Engineer: The target is a peptidase C39 domain-containing protein from Gammaproteobacteria: MKQYDLVSQEDEWGCGAACVASLLGVTYREAKKLVEDIKGRSVNAKPHGLELHHIALALQAEGVKVIADWDPAVPASEGTIVCIGGESRYKYEHYILKTPNGWMDPWYDLDESNMVAKYRKDYPNGADFLVALIPV

The starting design is a 73-residue minibinder: SREERRIEFARRQLAAAGDLEILSLTREGDYWVTRVRAEGFLMIFRVPLTHPPPRTLDDVARAISKQVIEPLQ

A model of the two together, with the target as the first chain:
């Protein structure tokens, strides 16, 4: 796996793990283990998914220092993971990764049951910015 | 509402992170800037000067919803 490659999530609540995998250039399975070791339980166990500190600490353990920035106007540099939300499509929140190839989205079409990653040229339409984790 | 969802999200992130410490509250440009250490990583919160300085973690969480409103106007 190369850094910033497409990584499809392999769990319903696995978008954060897929973003970590792409950022580190490792497999989904490898990234899942890293974040689950920090979380202390499966991404599938309640509370589902990953909080910001799970991702941040996993990245820092692998040598990628990040900060959380809550300002939607902050420029997204390469390696930035953004949590997006919304009323409908993203109501359970979703993580995407800024790459040289666009936004790596681990489940590009949430209307489809198949979780397939794709790059978005632009920030997703109708997505509410919640927070950015920015490499420093 | 969008504001309520953002406040709930911010409160969840702050509650989930242990070892929280406000490191600084400074005036930088047109913003109050609060730096919070959380589980060994840094969170940066910027709030327009039109709002009271966020002196507590609860103040910080409420201020996040105002950031969303301000950039959209």
């Amino acid at each position: 796996m190369k850094q910033y490659d497409l990584v499809s999530q392999e769990d319903e609540w696995g978008c954060g793990a897929a973003c970590v995998a792409s950022l580190l250039g490792v497999t989904y399975r490898e990234a899942k283990k890293l974040v689950e070791d920090i979380k202390g339980r499966s991404v599938n166990a309640k509370p589902h998914g990953l909080e910001l500190h799970h991702i941040a600490l996993a990245l820092q353990a692998e040598g990628v220092k990040v900060i959380a920035d809550w300002d939607p106007a902050v420029p997204a540099s390469e390696g930035t993971i953004v949590c997006i939300g919304g009323e409908s499509r993203y109501k359970y929140e979703h993580y995407i990764l800024k790459t040289p190839n666009g936004w790596m989205d681990p489940w590009y079409d949430l209307d489809e049951s198949n979780m397939v990653a794709k790059y978005r040229k632009d920030y997703p339409n109708g997505a509410d910015f919640l927070v950015a984790l920015i490499p420093v | 509402s969008r504001e309520e969802r953002r406040i709930e999200f911010a409160r969840r992130q702050l509650a989930a992170a242990g070892d929280l410490e406000i490191l600084s509250l400074t005036r930088e440009g047109d913003y109050w800037v609060t730096r919070v250490r959380a589980e060994g990583f840094l969170m940066i919160f910027r709030v327009p000067l039109t709002h009271p300085p966020p002196r507590t973690l609860d103040d910080v969480a409420r201020a996040i919803s105002k950031q969303v409103i301000e950039p959209l106007q």

Where does it sit?

Analyst: Its first helix covers a hydrophobic patch around target Trp70, Cys83, Leu130 and Val131, bordered by acidic Glu51, Glu93 and Asp128. Its third strand pairs with the target's backbone at Ala68 and Trp70. All structures and outcomes here are computed predictions, plausible but unverified by measurement.

Engineer: What do aspartate in place of binder Phe9, proline in place of Leu42 and lysine in place of Arg46 do to the complex?

Analyst: They are predicted to weaken it, so the start remains the reference, our best design so far. Phe9 covers the hydrophobic patch; aspartate gives that up and probably repels target Glu93. Pro42 keeps leucine's contacts, while Lys46 moves a salt bridge from target Asp69 to Asp71.

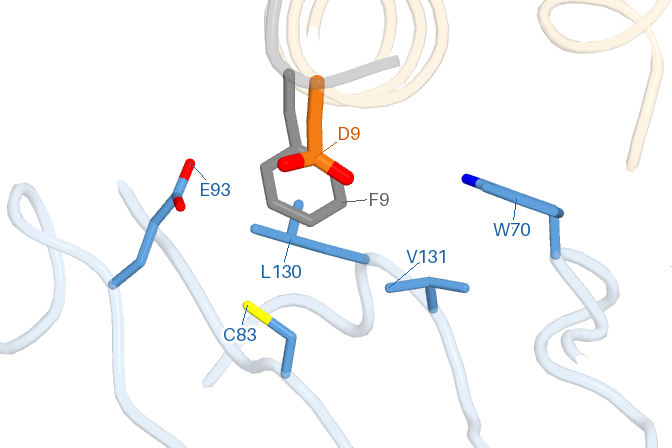
Aspartate (orange) in place of Phe9 (gray), with target Trp70, Cys83, Glu93, Leu130 and Val131 in blue. The close-ups each come from a single predicted structure, whose polar contacts are dashed; the discussion ignores those that don't recur across predictions.

Engineer: Do leucine in place of Ala10 and methionine in place of Gln67 raise, lower or preserve binding?

Analyst: They raise predicted binding, and this becomes the reference. Leu10 rests against target Trp70 as alanine does, perhaps burying more surface, while Met67 only grazes target Asp71. Binder Ile69 also reaches target Phe129. Neither edit can be credited alone.

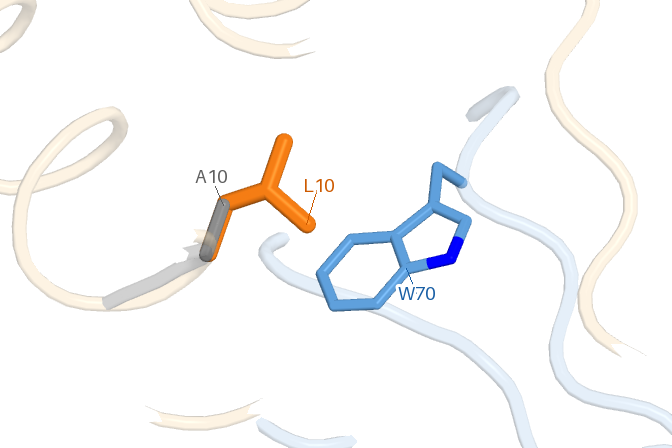
Leucine in place of Ala10, beside target Trp70.

Engineer: Are arginines in place of Thr26 and Thr34, with valine in place of Ala61, favourable or unfavourable?

Analyst: Favourable in the model, and all three carry forward. None touches the target steadily, so direct contacts don't explain the gain. The interface does rearrange: binder Leu42 and Ile44 leave target Ile67, and the fourth strand now pairs with the target through binder Ser65 and Met67.

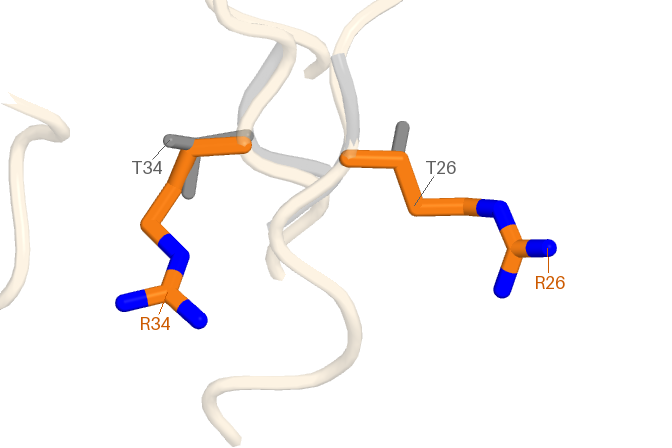
Arginines in place of Thr26 and Thr34, with the old binder overlaid on the new pose and no target residue nearby.

Engineer: Relative to the reference, would alanine in place of Leu10 and glutamine in place of Met67 raise or lower binding?

Analyst: Lower it sharply, by prediction. Met67 lies against target Leu52 and Ala68 and bonds to the latter's backbone; Gln67 instead meets target Asp71. Ala10 still touches target Trp70, so lost strand pairing seems the likelier cause in this setting.

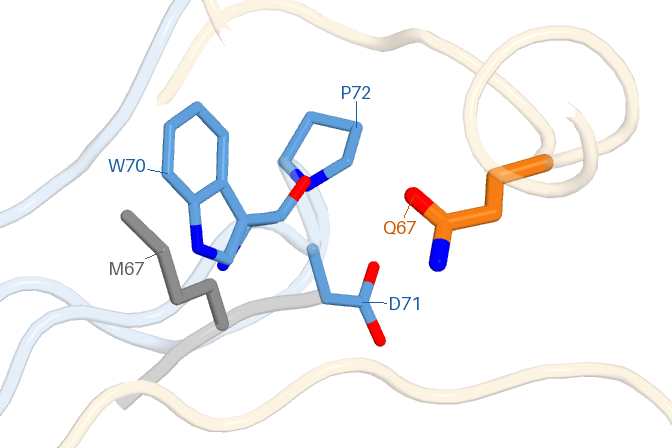
Glutamine in place of Met67 near target Trp70, Asp71 and Pro72, with the old binder overlaid on the new pose.

Engineer: Asparagine in place of Phe9, isoleucine in place of Leu10, methionine in place of Ile64 and tryptophan in place of Met67: gain, loss or wash?

Analyst: A large predicted loss. Asn9 trades broad hydrophobic packing for a hydrogen bond to target Trp70, and Trp67 has no stable contact. Ile10 and Met64 still touch target Trp70, which points toward the other two edits.

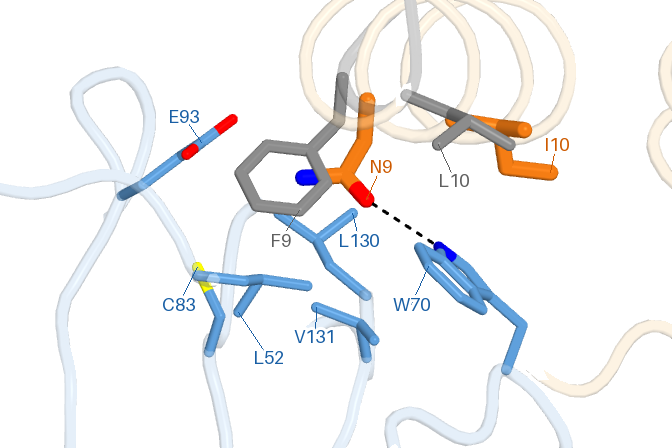
Asparagine in place of Phe9 and isoleucine in place of Leu10, near target Leu52, Trp70 and Leu130.

Engineer: Could aspartate in place of Phe9 and glutamine in place of Arg46 give a tighter hold?

Analyst: No, a far looser hold is expected. Position 46 only brushes target Ile67 either way. Asp9 hydrogen-bonds to target Trp70, apparently poor compensation for losing the ring and putting negative charge beside target Glu93.

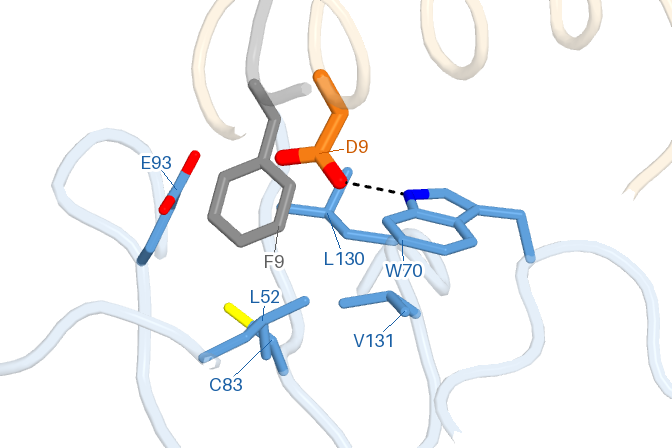
Aspartate in place of Phe9, near target Leu52, Trp70 and Glu93.

Engineer: What do histidine in place of Arg6, glutamate in place of Ala17, lysine in place of Ser65 and glycine in place of Val68 do to the complex?

Analyst: They weaken it greatly in the model. His6 and Glu17 gain hydrogen bonds to target Leu130 and His53, respectively. But Lys65 loses the backbone bond to target Trp70, and Gly68 the packing against target Ile67. A loosened strand plausibly outweighs the additions.

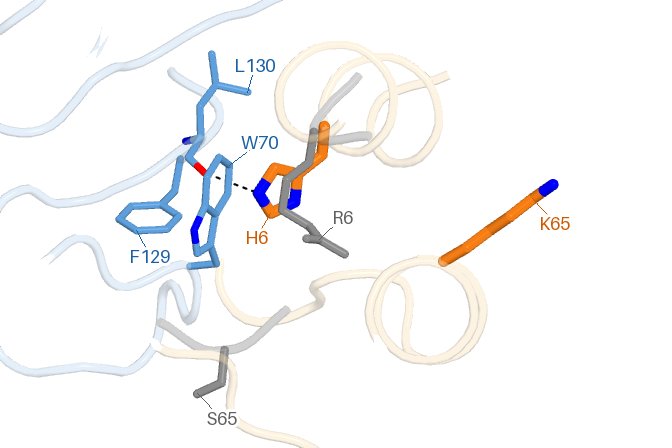
Histidine in place of Arg6 and lysine in place of Ser65, with target Trp70, Phe129 and Leu130.

Engineer: Do glutamate in place of Arg11 and alanine in place of Val47 raise, lower or preserve binding?

Analyst: They lower predicted binding steeply. Neither position has a lasting target contact before or after, so contacts offer no explanation. The binder's own fold may suffer.

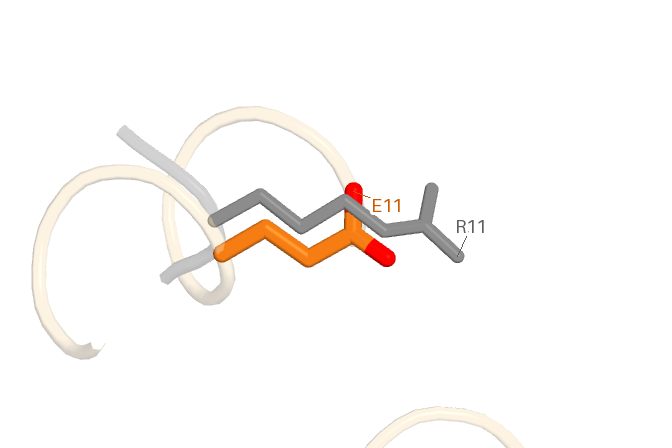
Glutamate in place of Arg11, with no target residue nearby.

Engineer: Is the trial with tyrosine in place of Phe9, proline in place of Arg12, alanine in place of Ser65 and glycine in place of Met67 favourable or unfavourable?

Analyst: Strongly unfavourable as modelled, and the binder cannot be placed reliably, so its new contacts are unknown. Proline cannot reproduce Arg12's salt bridges to target Glu51 and Glu93 and may break the helix, while glycine may loosen the strand.

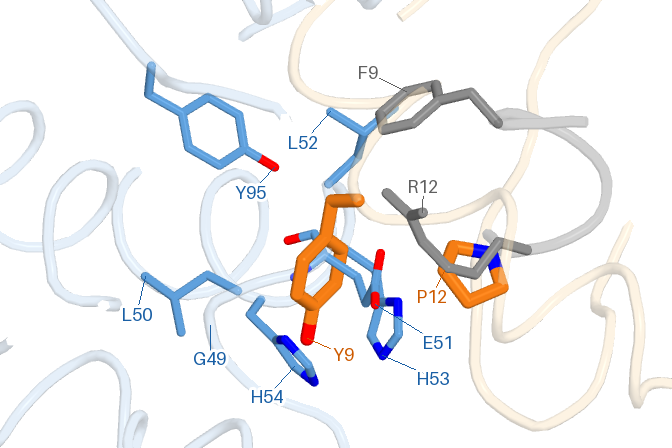
Tyrosine in place of Phe9 and proline in place of Arg12, overlaid on the earlier pose near target Glu51, Leu52 and Tyr95.

Engineer: Would tryptophans in place of Phe9 and Glu70 raise or lower binding against the reference?

Analyst: Lower it, the prediction suggests. Trp9 keeps most of phenylalanine's contacts but misses target Trp70, and binder position 70 loses a glancing contact with target Gln60. The larger ring may fit less well, though the contacts don't settle it.

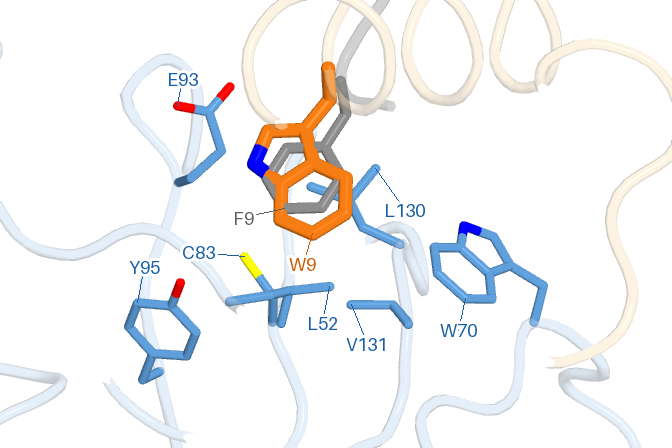
Tryptophan in place of Phe9, among target Leu52, Trp70, Cys83 and Leu130.

Engineer: Alanine in place of Leu10, glutamate in place of Arg55, glycine in place of Ala63 and histidine in place of Lys66: gain, loss or wash?

Analyst: A predicted gain, and all four enter the reference. His66 stays against target Ile67 and exchanges lysine's salt bridge with target Asp69 for packing and a hydrogen bond. Ala10 retains target Trp70, which binder Met67 now also reaches. Positions 55 and 63 make no steady contact. A snugger strand is possible, but no edit is isolated.

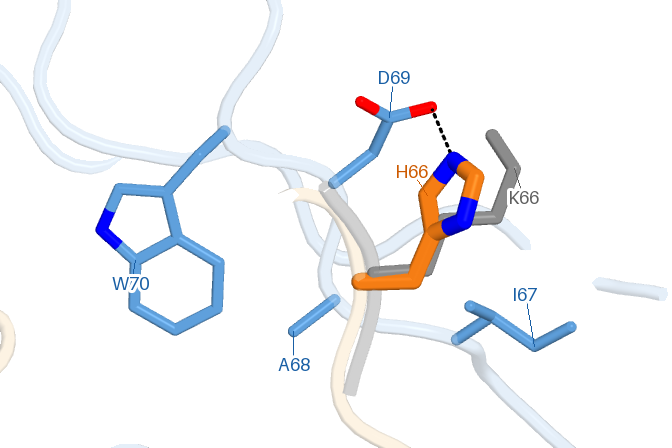
Histidine in place of Lys66, along target Ile67, Ala68, Asp69 and Trp70.

Engineer: Could arginine in place of Glu8, lysine in place of His66 and glutamine in place of Met67 tighten the hold?

Analyst: No, the predicted hold stays similar, and the reference stands. Arg8 is off the interface, and Lys66 forms salt bridges with target Asp69 and Asp71. Gln67 loses target Leu52 but hydrogen-bonds to target Trp70 and this time keeps the backbone bond to target Ala68. These polar contacts may offset the lost packing.

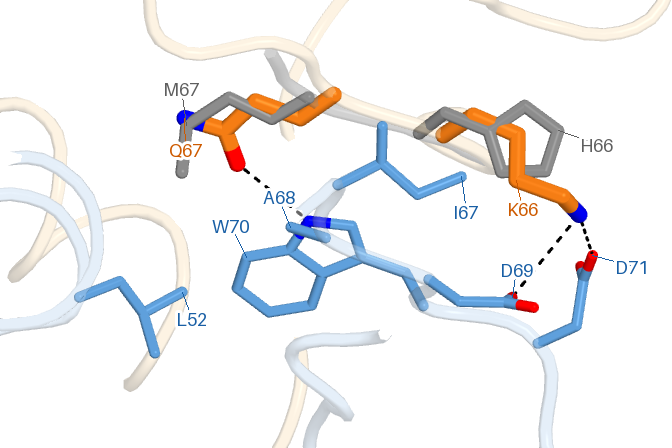
Glutamine in place of Met67 and lysine in place of His66, with target Leu52, Ala68, Asp69 and Trp70.

Engineer: What do tryptophan in place of Phe41 and methionine in place of Pro71 do to the complex?

Analyst: They are expected to weaken it severely. Both original residues touch target Leu57, and neither replacement does. Trp41 spreads across target Leu52, His53, Ala56 and Ala68, while Met71 meets target Tyr123. The binder shifts, and its Ser65 and His66 lose their hydrogen bonds, suggesting that extra bulk displaces the strand.

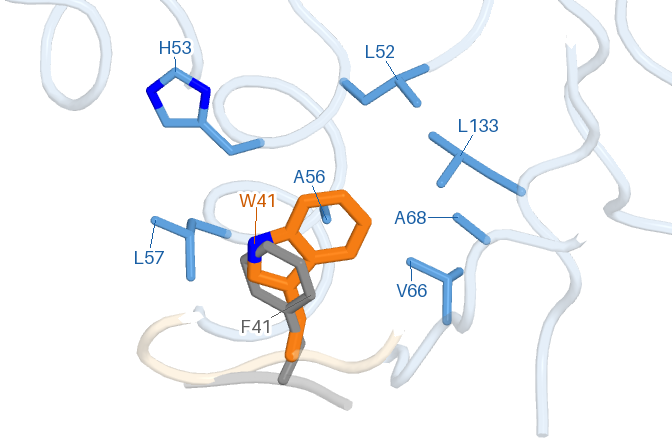
Tryptophan in place of Phe41 near target His53, Ala56 and Leu57, with the old binder overlaid on the new pose.

Engineer: Do methionine in place of Ser65 and tyrosine in place of His66 raise, lower or preserve binding?

Analyst: They preserve predicted binding, and neither is kept. Met65 retains the backbone bond to target Trp70, which needs no particular side-chain group. Tyr66 still lies against target Ile67 and Asp69, so histidine's hydrogen bond looks dispensable here.

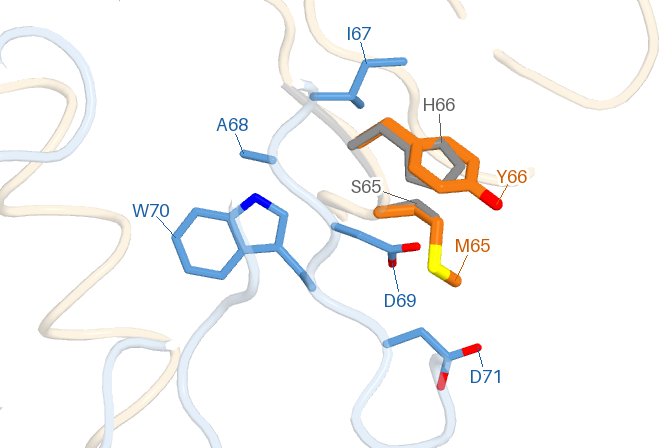
Tyrosine in place of His66 and methionine in place of Ser65, along target Ile67 through Asp71.

Engineer: Are leucine in place of Ala10, asparagine in place of His51, glutamate in place of Asp58 and glutamine in place of Met67 favourable or unfavourable?

Analyst: Unfavourable, by prediction. Gln67 keeps its backbone pairing and hydrogen-bonds to target Trp70, but methionine's packing disappears, as does binder His66's bond to target Asp69. Those losses may be responsible, since Leu10 still meets target Trp70 and the other two positions lie off the interface.

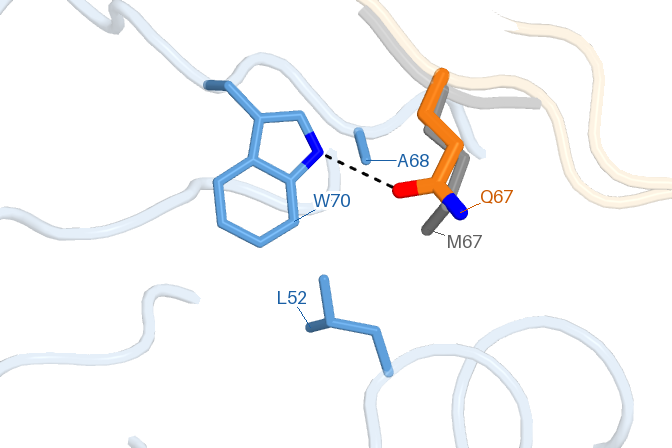
Glutamine in place of Met67, with target Leu52, Ala68 and Trp70.

Engineer: Against the reference, would tyrosine in place of Arg5, tryptophan in place of Ala10 and arginine in place of Met67 raise or lower binding?

Analyst: Lower it, in the model. Both new rings reach target Leu130, but Arg5's salt bridges to target Glu87 and Asp128 vanish. Arg67 leaves target Ala68 for a salt bridge with target Asp71. The binder shifts and loses backbone pairing at positions 65 and 67, probably a poor trade.

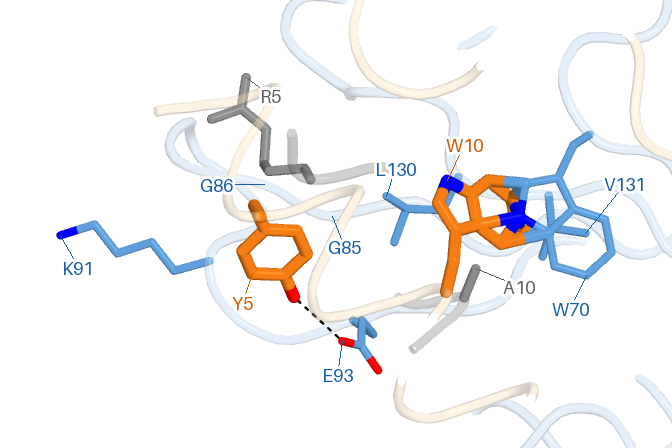
Tyrosine in place of Arg5 and tryptophan in place of Ala10, near target Trp70, Gly86, Glu93 and Leu130.

Engineer: Aspartate in place of Phe9 and glutamate in place of Ser65: gain, loss or wash?

Analyst: A heavy predicted loss. Asp9 retains packing only with target Leu130 and sits near target Glu93, while Glu65 loses the backbone bond to target Trp70. Both acids seem ill suited to their acidic surroundings.

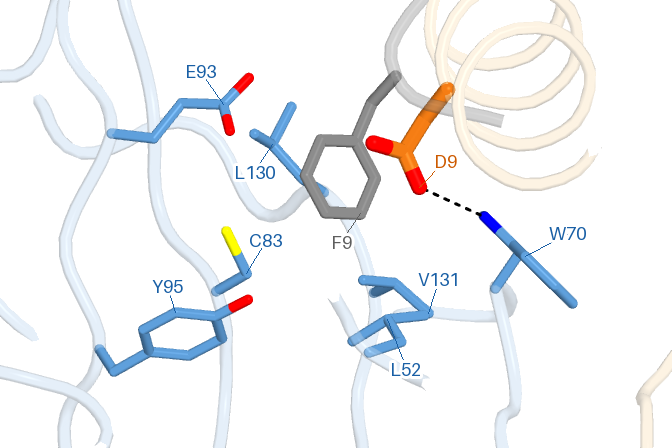
Aspartate in place of Phe9, near target Cys83, Glu93 and Leu130.

Engineer: Could arginine in place of Phe9, asparagine in place of Arg12 and alanine in place of Glu70 tighten the hold?

Analyst: No, the computed hold is looser. Arg9 takes over the salt bridges to target Glu51 and Glu93 that Asn12 cannot make, but keeps packing only with target Val131. Ala70 loses just faint contacts. Matching the charge apparently cannot replace covering the patch.

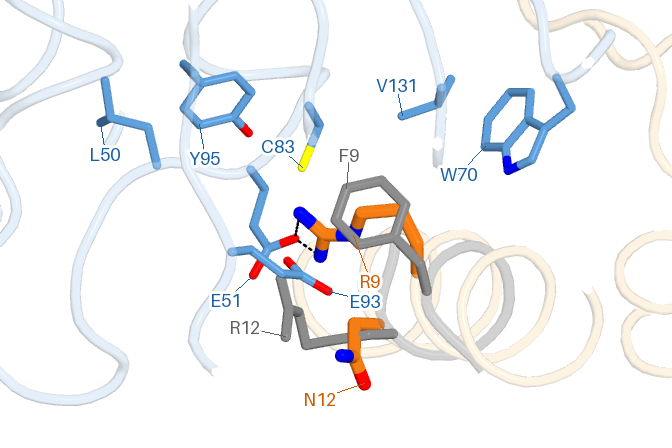
Arginine in place of Phe9 and asparagine in place of Arg12, with target Glu51, Glu93 and Val131.

Engineer: What do valine in place of Arg6, glutamine in place of Phe41 and leucine in place of Ile69 do to the complex?

Analyst: They are predicted to weaken it greatly. Val6 lacks arginine's reach to target Phe129, and Gln41 exchanges target His53 and Leu57 for Ala56. Leu69 loses isoleucine's contacts with target His53, Ala56, Leu57 and Gln60. Uncovering that target helix probably contributes.

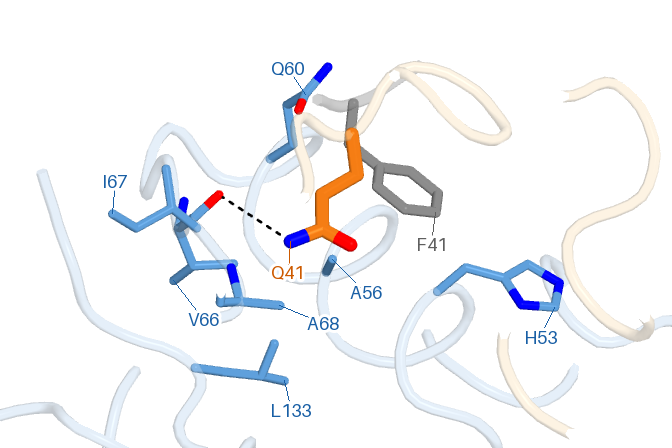
Glutamine in place of Phe41 near target His53, Ala56 and Gln60, with the old binder overlaid on the new pose.

Engineer: Which design comes out best?

Analyst: The reference from the eleventh trial, predicted to be far better than the start: SREERRIEFARRQLAAAGDLEILSLRREGDYWVRRVRAEGFLMIFRVPLTHPPPETLDDVVRGISHMVIEPLQ

It carries Arg26, Arg34, Glu55, Val61, Gly63, His66 and Met67, with position 10 back to alanine.

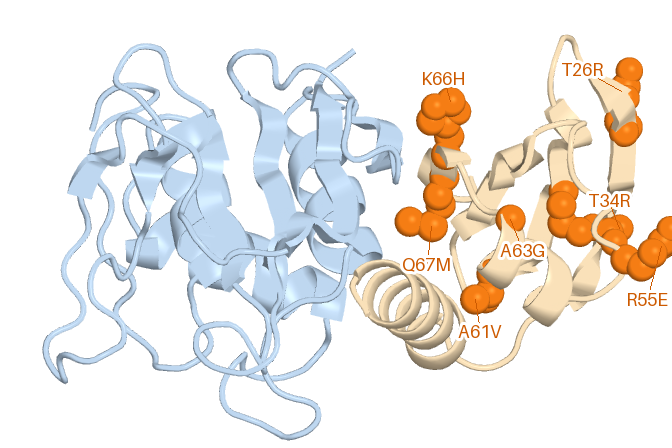
The final complex, with the target pale blue, the binder pale orange and side chains changed from the start as orange spheres.

Engineer: What does this target want from a binder?

Analyst: On the binder's helix, the predictions favour phenylalanine at 9 over the hydrophobic patch, arginines at 2, 5 and 12 facing the acidic rim, and Arg6 and Gln13 bonding to the target's backbone. Alanine suffices at 10.

They also favour a strand paired with target Trp70 and Ala68 through binder positions 65 and 67. Methionine at 67 adds nonpolar packing, while 66 accommodates histidine, lysine or tyrosine. Binder Phe41, Ile69 and Pro71 give hydrophobic cover around target Leu57.

Because the edits come in groups, individual roles remain inferences. Still, the predictions argue against polar or charged residues at 9, proline within the helix, glycine in the paired strand, and added bulk that wins contacts at the expense of backbone pairing.